A tryptophan in a loop of lipoprotein YedD, from Cronobacter dublinensis, is the landmark of this binding site, with hydrophobic and charged neighbours around it. Every structure and binding outcome here comes from computation, not from experiment.

The target sequence: MKKIALGLMMLGLSGCVQVENYNEVVKTPPPAGIAGYWQSNGPQSKLVSPQAIASLVVMPAGDTLDCRQWQRVIALPGKLMRRDNDLYNVTSKLEVYSIAREGDTLEYAGMTLKRVDRPTTECADFLAKNPLDTPLP

The starting minibinder, of 79 residues: SIIFNYLKKRLIELAKIIVEYLPPDKNPSPEIIKLFKEVLRQSREIKKELAKFPDSDEVNDLKNFVRLAIDDSEYLLEQ

In silico complex, binder last:
Amino acid sequence: MKKIALGLMMLGLSGCVQVENYNEVVKTPPPAGIAGYWQSNGPQSKLVSPQAIASLVVMPAGDTLDCRQWQRVIALPGKLMRRDNDLYNVTSKLEVYSIAREGDTLEYAGMTLKRVDRPTTECADFLAKNPLDTPLP
Amino acid sequence: SIIFNYLKKRLIELAKIIVEYLPPDKNPSPEIIKLFKEVLRQSREIKKELAKFPDSDEVNDLKNFVRLAIDDSEYLLEQ
């Protein structure tokens, strides 16, 4: 019975979702209202400065950018992944974060993100140099 | 808990090292490389320990910080 092996791989082991091979992640288009630019209202941790905000870019094809600012801009491309009824961002460094929409905000990595019209200048510069939808050569 | 507060204190000390040397010069010295290999090792250890705690605002706050510590340490070591 071919379905038992899939269930064991997905469900039986821990309280957190893990991904072992980024290239095997099947990218999913975002649900309605999730594509766009999202930004934390304050610092991503109380241990960093108020200017150390976190951003998430979600493209219509399901490509993402997890863009964090502290000592420098740290921008990790990623893929939206659906697992059962839950939505996740999987970054290129294999961080897995659930995404939940709460009205006009997203819950992401323990932060509440609000929609913005454009990314920060620093993250926009990264996107201009590294377009999310461009295939690698 | 006592373990959580210990992990937080360790992260604060690592943050002081990170702020001192980042953004890095293009050629970090062998001593700085050795230091950041240890910063990275400790940050990864703390990340594993934080994963054992239930989700909460405090735990997620430290998880976000430890990710920054790892990302910046990796950046320095790749220069």
């Amino acid at each position: 019975m071919k379905k038992i092996a899939l269930g064991l791989m997905m469900l039986g082991l821990s309280g957190c979702v893990q991904v072992e091979n980024y290239n095997e992640v099947v990218k999913t288009p975002p649900p309605a209202g999730i594509a766009g630019y999202w930004q934390s209202n304050g610092p991503q941790s109380k241990l960093v400065s108020p200017q150390a905000i976190a951003s998430l870019v979600v493209m219509p094809a399901g490509d993402t950018l997890d863009c964090r600012q502290w000592q420098r801009v740290i921008a990790l491309p990623g893929k939206l992944m659906r697992r059962d009824n839950d939505l996740y961002n999987v970054t290129s460094k294999l961080e897995v974060y659930s995404i939940a929409r709460e009205g006009d905000t997203l819950e992401y990595a323990g932060m509440t993100l609000k929609r913005v019209d454009r990314p920060t200048t620093e993250c926009a510069d990264f996107l201009a140099k590294n377009p999310l939808d461009t295939p690698l050569p | 808990s006592i373990i959580f507060n210990y992990l937080k204190k360790r992260l604060i000390e690592l943050a002081k090292i990170i702020v001192e040397y980042l953004p890095p010069d293009k050629n970090p010295s062998p001593e700085i490389i050795k230091l950041f290999k240890e910063v990275l090792r400790q940050s990864r250890e703390i990340k594993k320990e934080l994963a054992k705690f239930p989700d909460s605002d405090e735990v997620n706050d430290l998880k976000n910080f430890v990710r920054l510590a790892i990302d910046d340490s990796e950046y320095l070591l790749e220069q």

That tryptophan, target Trp70, meets the binder's Ile18 and Val19 from helix 1 and Phe65 and Leu68 from helix 3. Helix 3 also supplies most of the polar contacts. Each variant is made from, and compared with, the working design, meaning the best so far.

## Leu22→Phe

Binder Leu22, in the loop after helix 1, hydrogen-bonds through its backbone to target Gln71. Does Leu22→Phe send predicted binding up, send it down, or leave it flat?

Up, and the mutation is kept. Phe22 rests against Gln71 in place of the backbone bond, suggesting that side-chain contact with this target loop is useful.

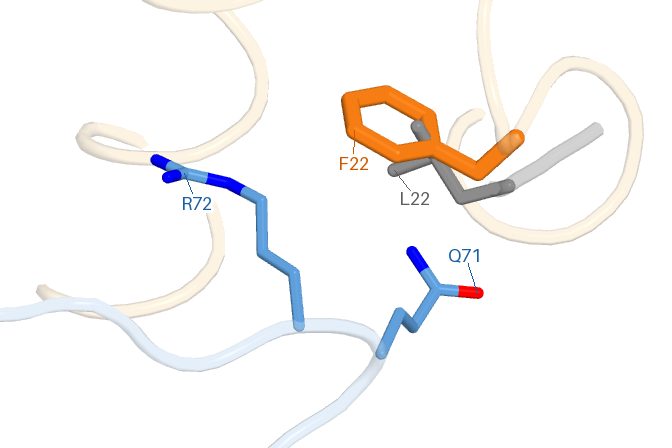
Leu22→Phe beside target Gln71 and Arg72, with the old side chain gray, the new one orange and target residues blue. In every panel, a dashed line is a polar contact in that particular model; some don't hold up in repeat predictions, and the text doesn't count them.

## Asp72→Asn

On helix 3, binder Asp72 touches target Trp70 and forms a salt bridge with target Arg72. Can Asp72→Asn be regarded as beneficial?

Yes, the prediction improves, and Asn72 joins the working design. It hydrogen-bonds to the Trp70 backbone and to Arg72, and lies against that arginine. An amide can both donate and accept hydrogen bonds, which may fit this loop better.

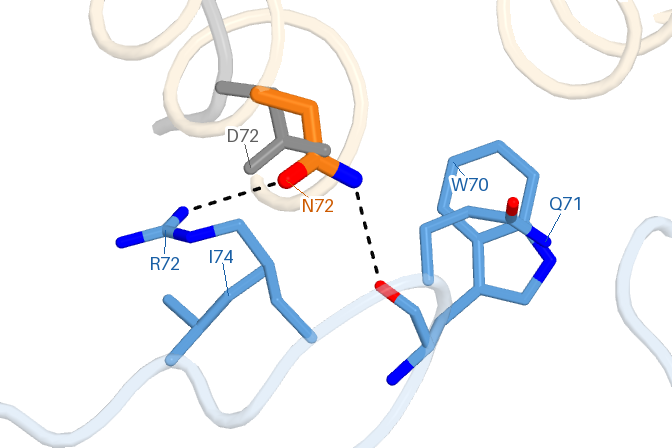
Asp72→Asn among target Trp70, Gln71, Arg72 and Ile74.

## Ile2→Pro

Binder Ile2, at the start of helix 1, has no lasting contact with the target. Is binding preserved with Ile2→Pro?

Yes, predicted binding is essentially unchanged, so the working design stays. Pro2 makes no lasting contact either, and proline is generally tolerated in a helix's first turn.

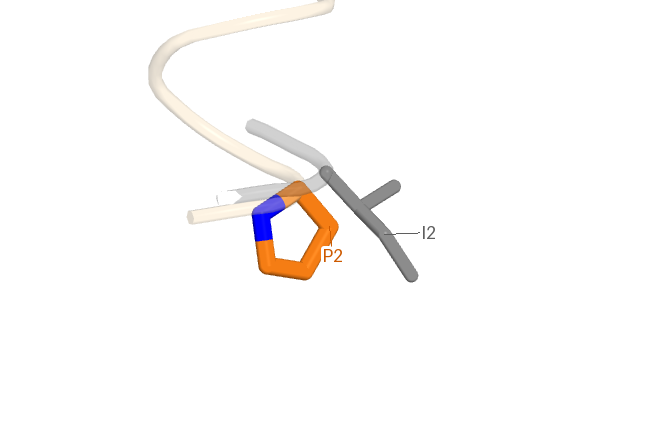
Ile2→Pro, with no target residue near enough to draw.

## Arg67→Trp + Leu68→Ile

On helix 3, binder Arg67 forms a salt bridge with target Asp66, hydrogen-bonds to target Tyr97, and touches target Leu76 and the like-charged Arg68. Binder Leu68 sits against the target's Gln44, Arg68, Trp70 and Ile74. Does binding survive Arg67→Trp + Leu68→Ile intact?

No, it is predicted to weaken, and the pair is dropped. Trp67 keeps the Tyr97 bond but loses the salt bridge, while Ile68 keeps the same neighbours. The lost charge or isoleucine's poorer fit in a helix could be responsible; this variant cannot separate them.

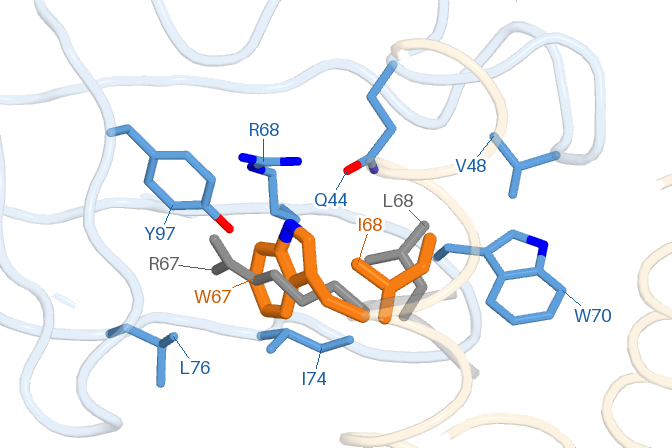
Arg67→Trp + Leu68→Ile near target Arg68, Trp70, Ile74, Leu76 and Tyr97.

## Val19→Arg

Binder Val19, on helix 1, leans on target Trp70. Does Val19→Arg favour or disfavour binding?

Neither, by prediction, and valine stays. Arg19 hydrogen-bonds to the backbone of target Leu47, perhaps offsetting the lost hydrophobic contact.

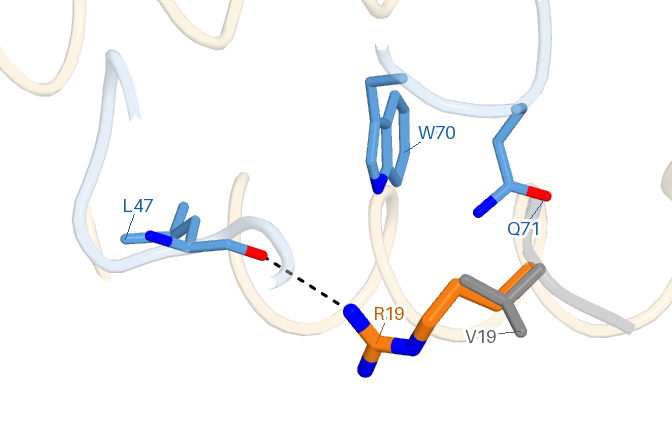
Val19→Arg with target Leu47, Trp70 and Gln71.

## Leu11→Trp

Binder Leu11, also on helix 1, only grazes target Leu47. True or false: the Leu11→Trp variant is predicted to bind less tightly than the working design?

False; the two are roughly equal, and leucine stays. Trp11 settles onto Leu47, but binder Asp61 and Arg67 lose hydrogen bonds to the target, so gains and losses may cancel.

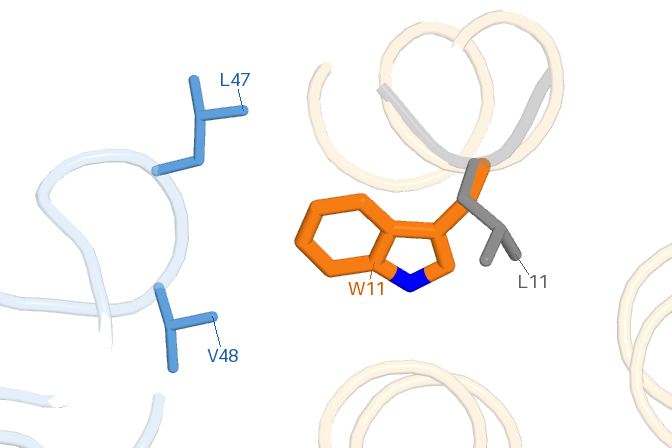
Leu11→Trp near target Leu47 and Val48, with the old binder laid onto the new pose.

## Ile2→Pro + Phe53→Met

Neither binder Ile2 nor binder Phe53, in the loop before helix 3, holds a steady contact with the target. With Ile2→Pro + Phe53→Met, is predicted binding up, down or flat?

Up, and both mutations carry forward. Neither new residue engages the target, so direct contacts do not explain the gain. Since Pro2 alone changes little, Met53 seems to matter, by itself or with the proline, perhaps by adjusting how the helices sit.

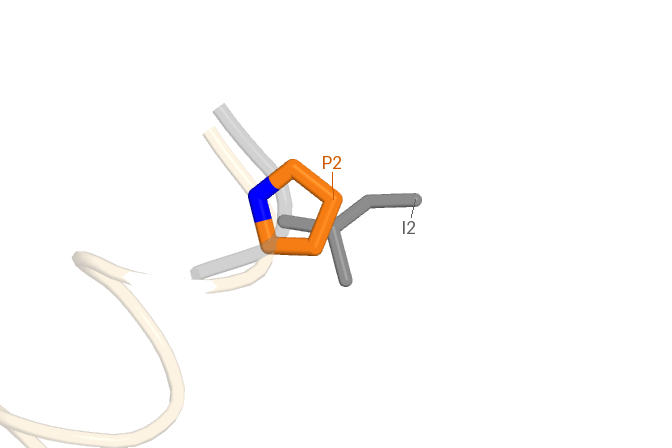
The Ile2→Pro mutation, with no target residue close enough to show.

## Lys8→Leu + Asn72→Thr

Binder Lys8, on helix 1, touches target Leu47, while binder Asn72 now touches target Trp70 and bonds to the backbone of target Arg72. Is Lys8→Leu + Asn72→Thr beneficial?

No, it is inconsequential in the model, and neither mutation is kept. Leu8 still meets Leu47, and Thr72 lies against target Gln71, possibly making up for the lost contacts.

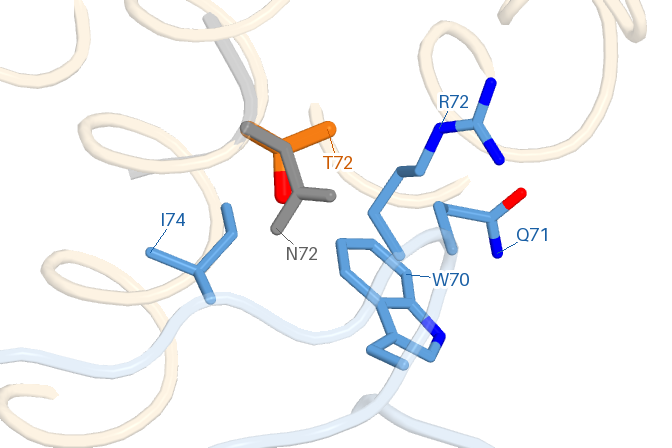
Asn72→Thr beside target Trp70, Gln71, Arg72 and Ile74.

## Leu68→Met

Binder Leu68 now nestles among the target's Gln44, Val48 and Trp70. Is binding preserved with Leu68→Met?

Yes, computed binding is about the same, and leucine remains. Met68 reaches the target's Gln44, Arg68, Trp70 and Ile74, so a flexible hydrophobic chain of similar size apparently serves equally well.

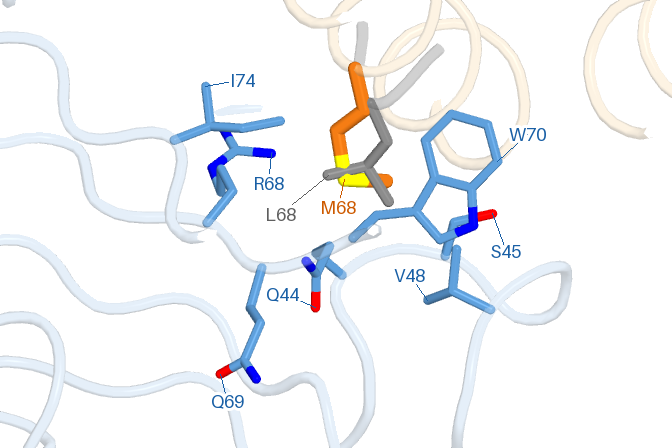
Leu68→Met among target Gln44, Val48, Arg68, Trp70 and Ile74.

## Lys8→Arg + Asn64→Arg

Binder Lys8 contacts target Leu47. On helix 3, binder Asn64 hydrogen-bonds to target Arg68 and the backbones of target Gln44 and Ala109. Does binding come through Lys8→Arg + Asn64→Arg intact?

Yes, intact but no better in the prediction, so the pair is set aside. Arg8 only brushes Leu47. Arg64 bonds to the backbones of target Gln44 and Gly110, which may preserve the asparagine's bridging role.

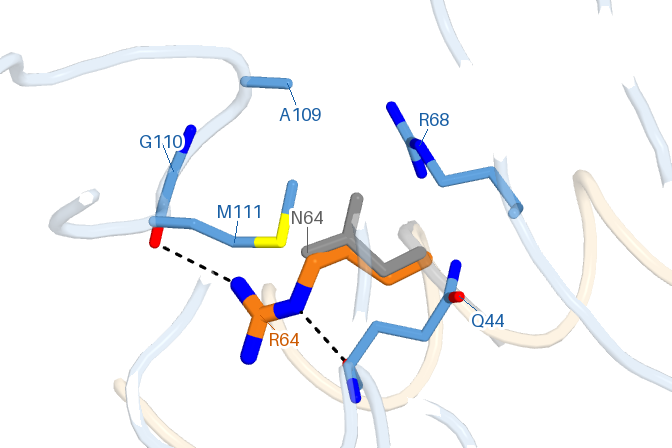
Asn64→Arg with target Gln44, Arg68, Ala109, Gly110 and Met111.

## Phe22→Asn

The binder's loop residue Phe22 lies against target Gln71 and Arg72. Is binding favoured or disfavoured by Phe22→Asn?

Neither, as modelled, and phenylalanine stays. Asn22 hydrogen-bonds to both residues and still rests on Gln71, suggesting that contact here need not be aromatic.

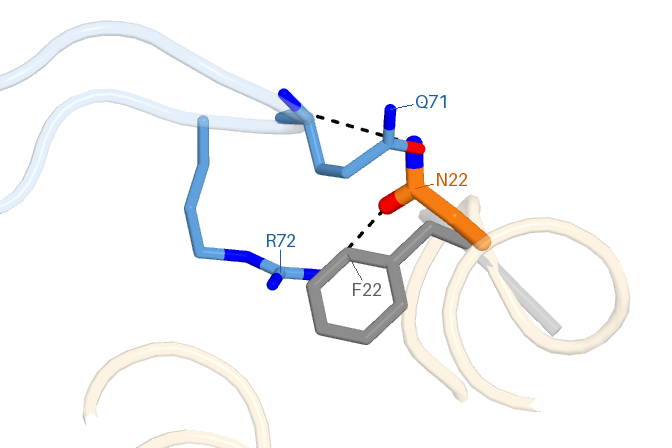
Phe22→Asn next to target Gln71 and Arg72.

## Asn72→Glu

Binder Asn72 contacts target Trp70 and the backbone of target Arg72. True or false: Asn72→Glu loosens predicted binding?

False; it is roughly equal, and asparagine stays. Glu72 bonds to the backbones of target Gln71 and Arg72 and forms a salt bridge with the latter. Negative charge is evidently tolerated, so the original aspartate's limitation may be its reach or geometry.

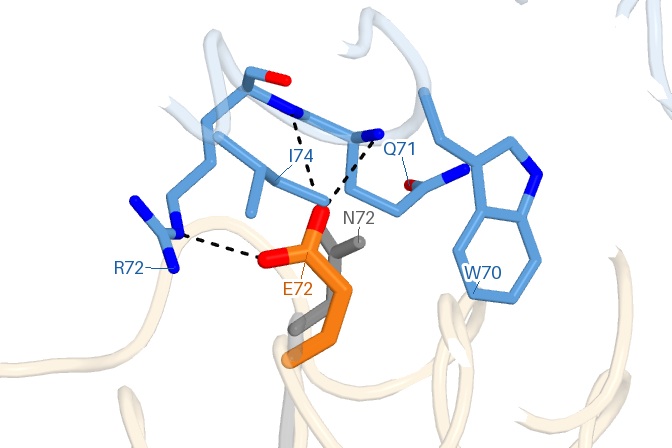
Asn72→Glu against target Trp70, Gln71, Arg72 and Ile74.

## Tyr75→Gln

Near the end of helix 3, binder Tyr75 hydrogen-bonds to target Arg72 and touches both it and target Ile74. Up, down or flat: where does Tyr75→Gln take predicted binding?

Up, and Gln75 enters the working design. It makes the same kinds of contact with the same partners, so the contacts leave this gain unexplained.

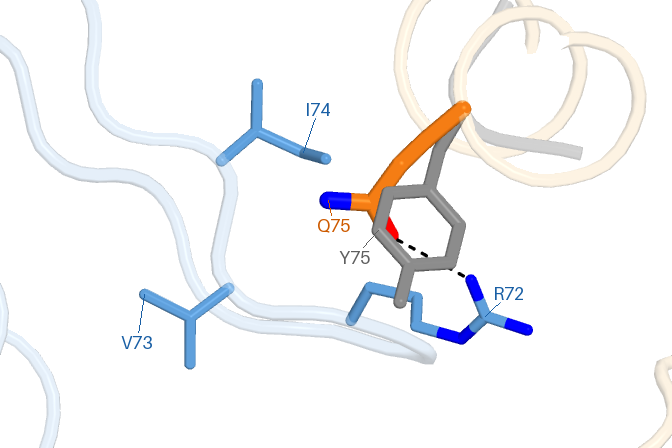
Tyr75→Gln beside target Arg72, Val73 and Ile74.

## Asp61→Trp

Early in helix 3, binder Asp61 fits against target Ser45 and Lys46, hydrogen-bonding to the serine and to the lysine's backbone. Can Asp61→Trp be called beneficial?

No, it is predicted to be severely detrimental and is discarded. The model cannot place this binder reliably, so its contacts are unknown. A bulky indole probably cannot reproduce the small carboxylate's hydrogen bonds to this loop.

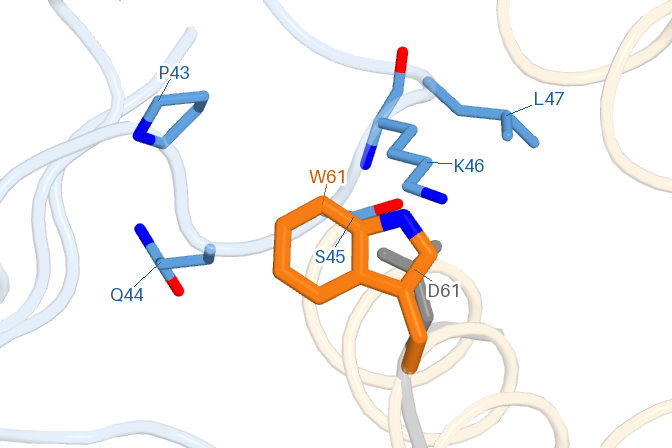
Asp61→Trp, laid onto the earlier design's pose, near target Gln44, Ser45, Lys46 and Leu47.

## Leu68→Asp

Binder Leu68 sits against the target's Gln44, Val48 and Trp70. Is binding preserved in the Leu68→Asp variant?

No, predicted binding is greatly reduced, and leucine stays. No trustworthy bound arrangement emerges. The likely cost is losing hydrophobic contact while burying a charge beside valine and tryptophan, consistent with methionine being tolerated here.

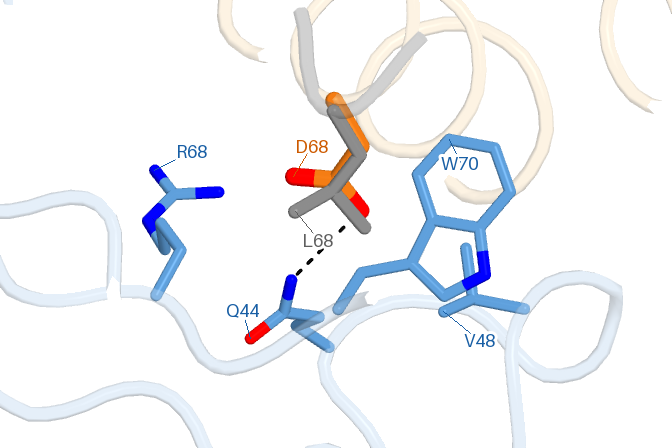
Leu68→Asp with target Gln44, Val48, Arg68 and Trp70.

## Asn72→Ser + Gln75→Tyr

Binder Asn72 now bonds to the backbones of target Gln71 and Arg72, while binder Gln75 engages target Arg72 and Ile74. Does binding survive Asn72→Ser + Gln75→Tyr intact?

No, it weakens sharply in the model, and both are rejected. Ser72 merely skims target Trp70 and Ile74, without the backbone bonds, while Tyr75 still holds Arg72. Restoring tyrosine undoes an earlier gain, and the size of the fall suggests that the short serine adds a cost.

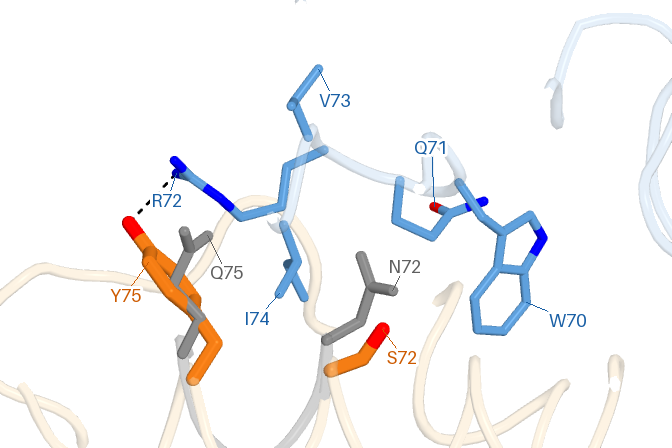
Asn72→Ser + Gln75→Tyr along target Trp70 through Ile74.

## Asp71→Arg

On helix 3, binder Asp71 touches target Ile74 and forms a salt bridge with target Lys93. Does Asp71→Arg favour or disfavour binding?

It strongly disfavours predicted binding, and aspartate stays. Arg71 gains salt bridges with target Asp66 and Glu95, but gives up Lys93 and approaches the positive target Arg68. Binder Lys47 also loses its bridge to Glu95. Repulsion and disrupted pairings probably outweigh the new contacts.

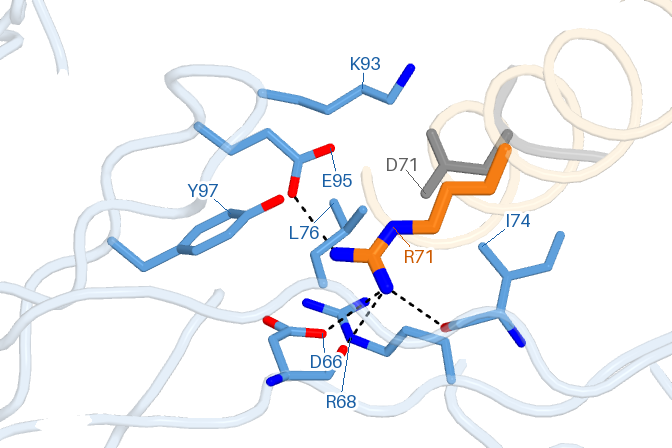
Asp71→Arg among target Asp66, Arg68, Ile74, Lys93 and Glu95.

## What does this target want from a binder?

The best design carries Ile2→Pro + Leu22→Phe + Phe53→Met + Asp72→Asn + Tyr75→Gln. It is predicted to bind far better than the starting design, with a confidently modelled interface.

Its sequence: SPIFNYLKKRLIELAKIIVEYFPPDKNPSPEIIKLFKEVLRQSREIKKELAKMPDSDEVNDLKNFVRLAIDNSEQLLEQ

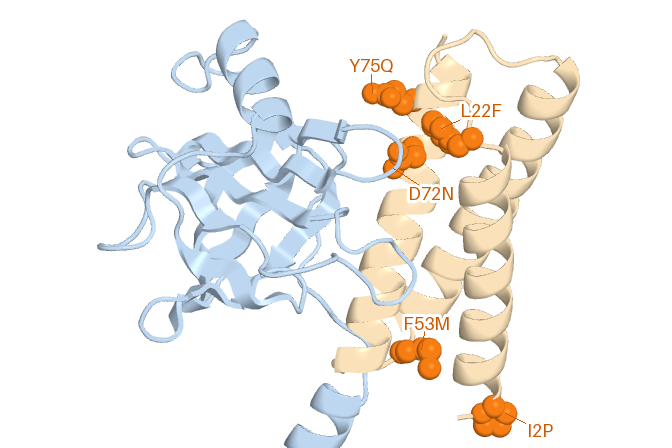
The final complex, with the target pale blue, the binder pale orange and side chains that differ from the start as orange spheres.

The predictions favour a hydrophobic centre over the target's Leu47, Val48 and Trp70, supplied by binder Ile12, Ile18, Leu62, Phe65 and leucine or methionine at 68. Around it, they favour specific polar partners: binder Asp61 for target Ser45 and Lys46, binder Asp71 for target Lys93, and a side chain at binder position 64 that bonds to the target's backbone. Binder Arg67, paired with target Asp66, also appears worth keeping, although it is never mutated alone.

Along target Gln71 and Arg72, the preferred binder residues are phenylalanine or asparagine at 22, asparagine or glutamate at 72, and glutamine at 75. Away from the interface, binder Met53 with Pro2 helps for uncertain reasons.

The predictions argue against a bulky aromatic at binder position 61, a negative charge at 68, a positive charge at 71, and serine at 72 combined with tyrosine at 75. They favour protecting the existing anchors over simply adding contacts.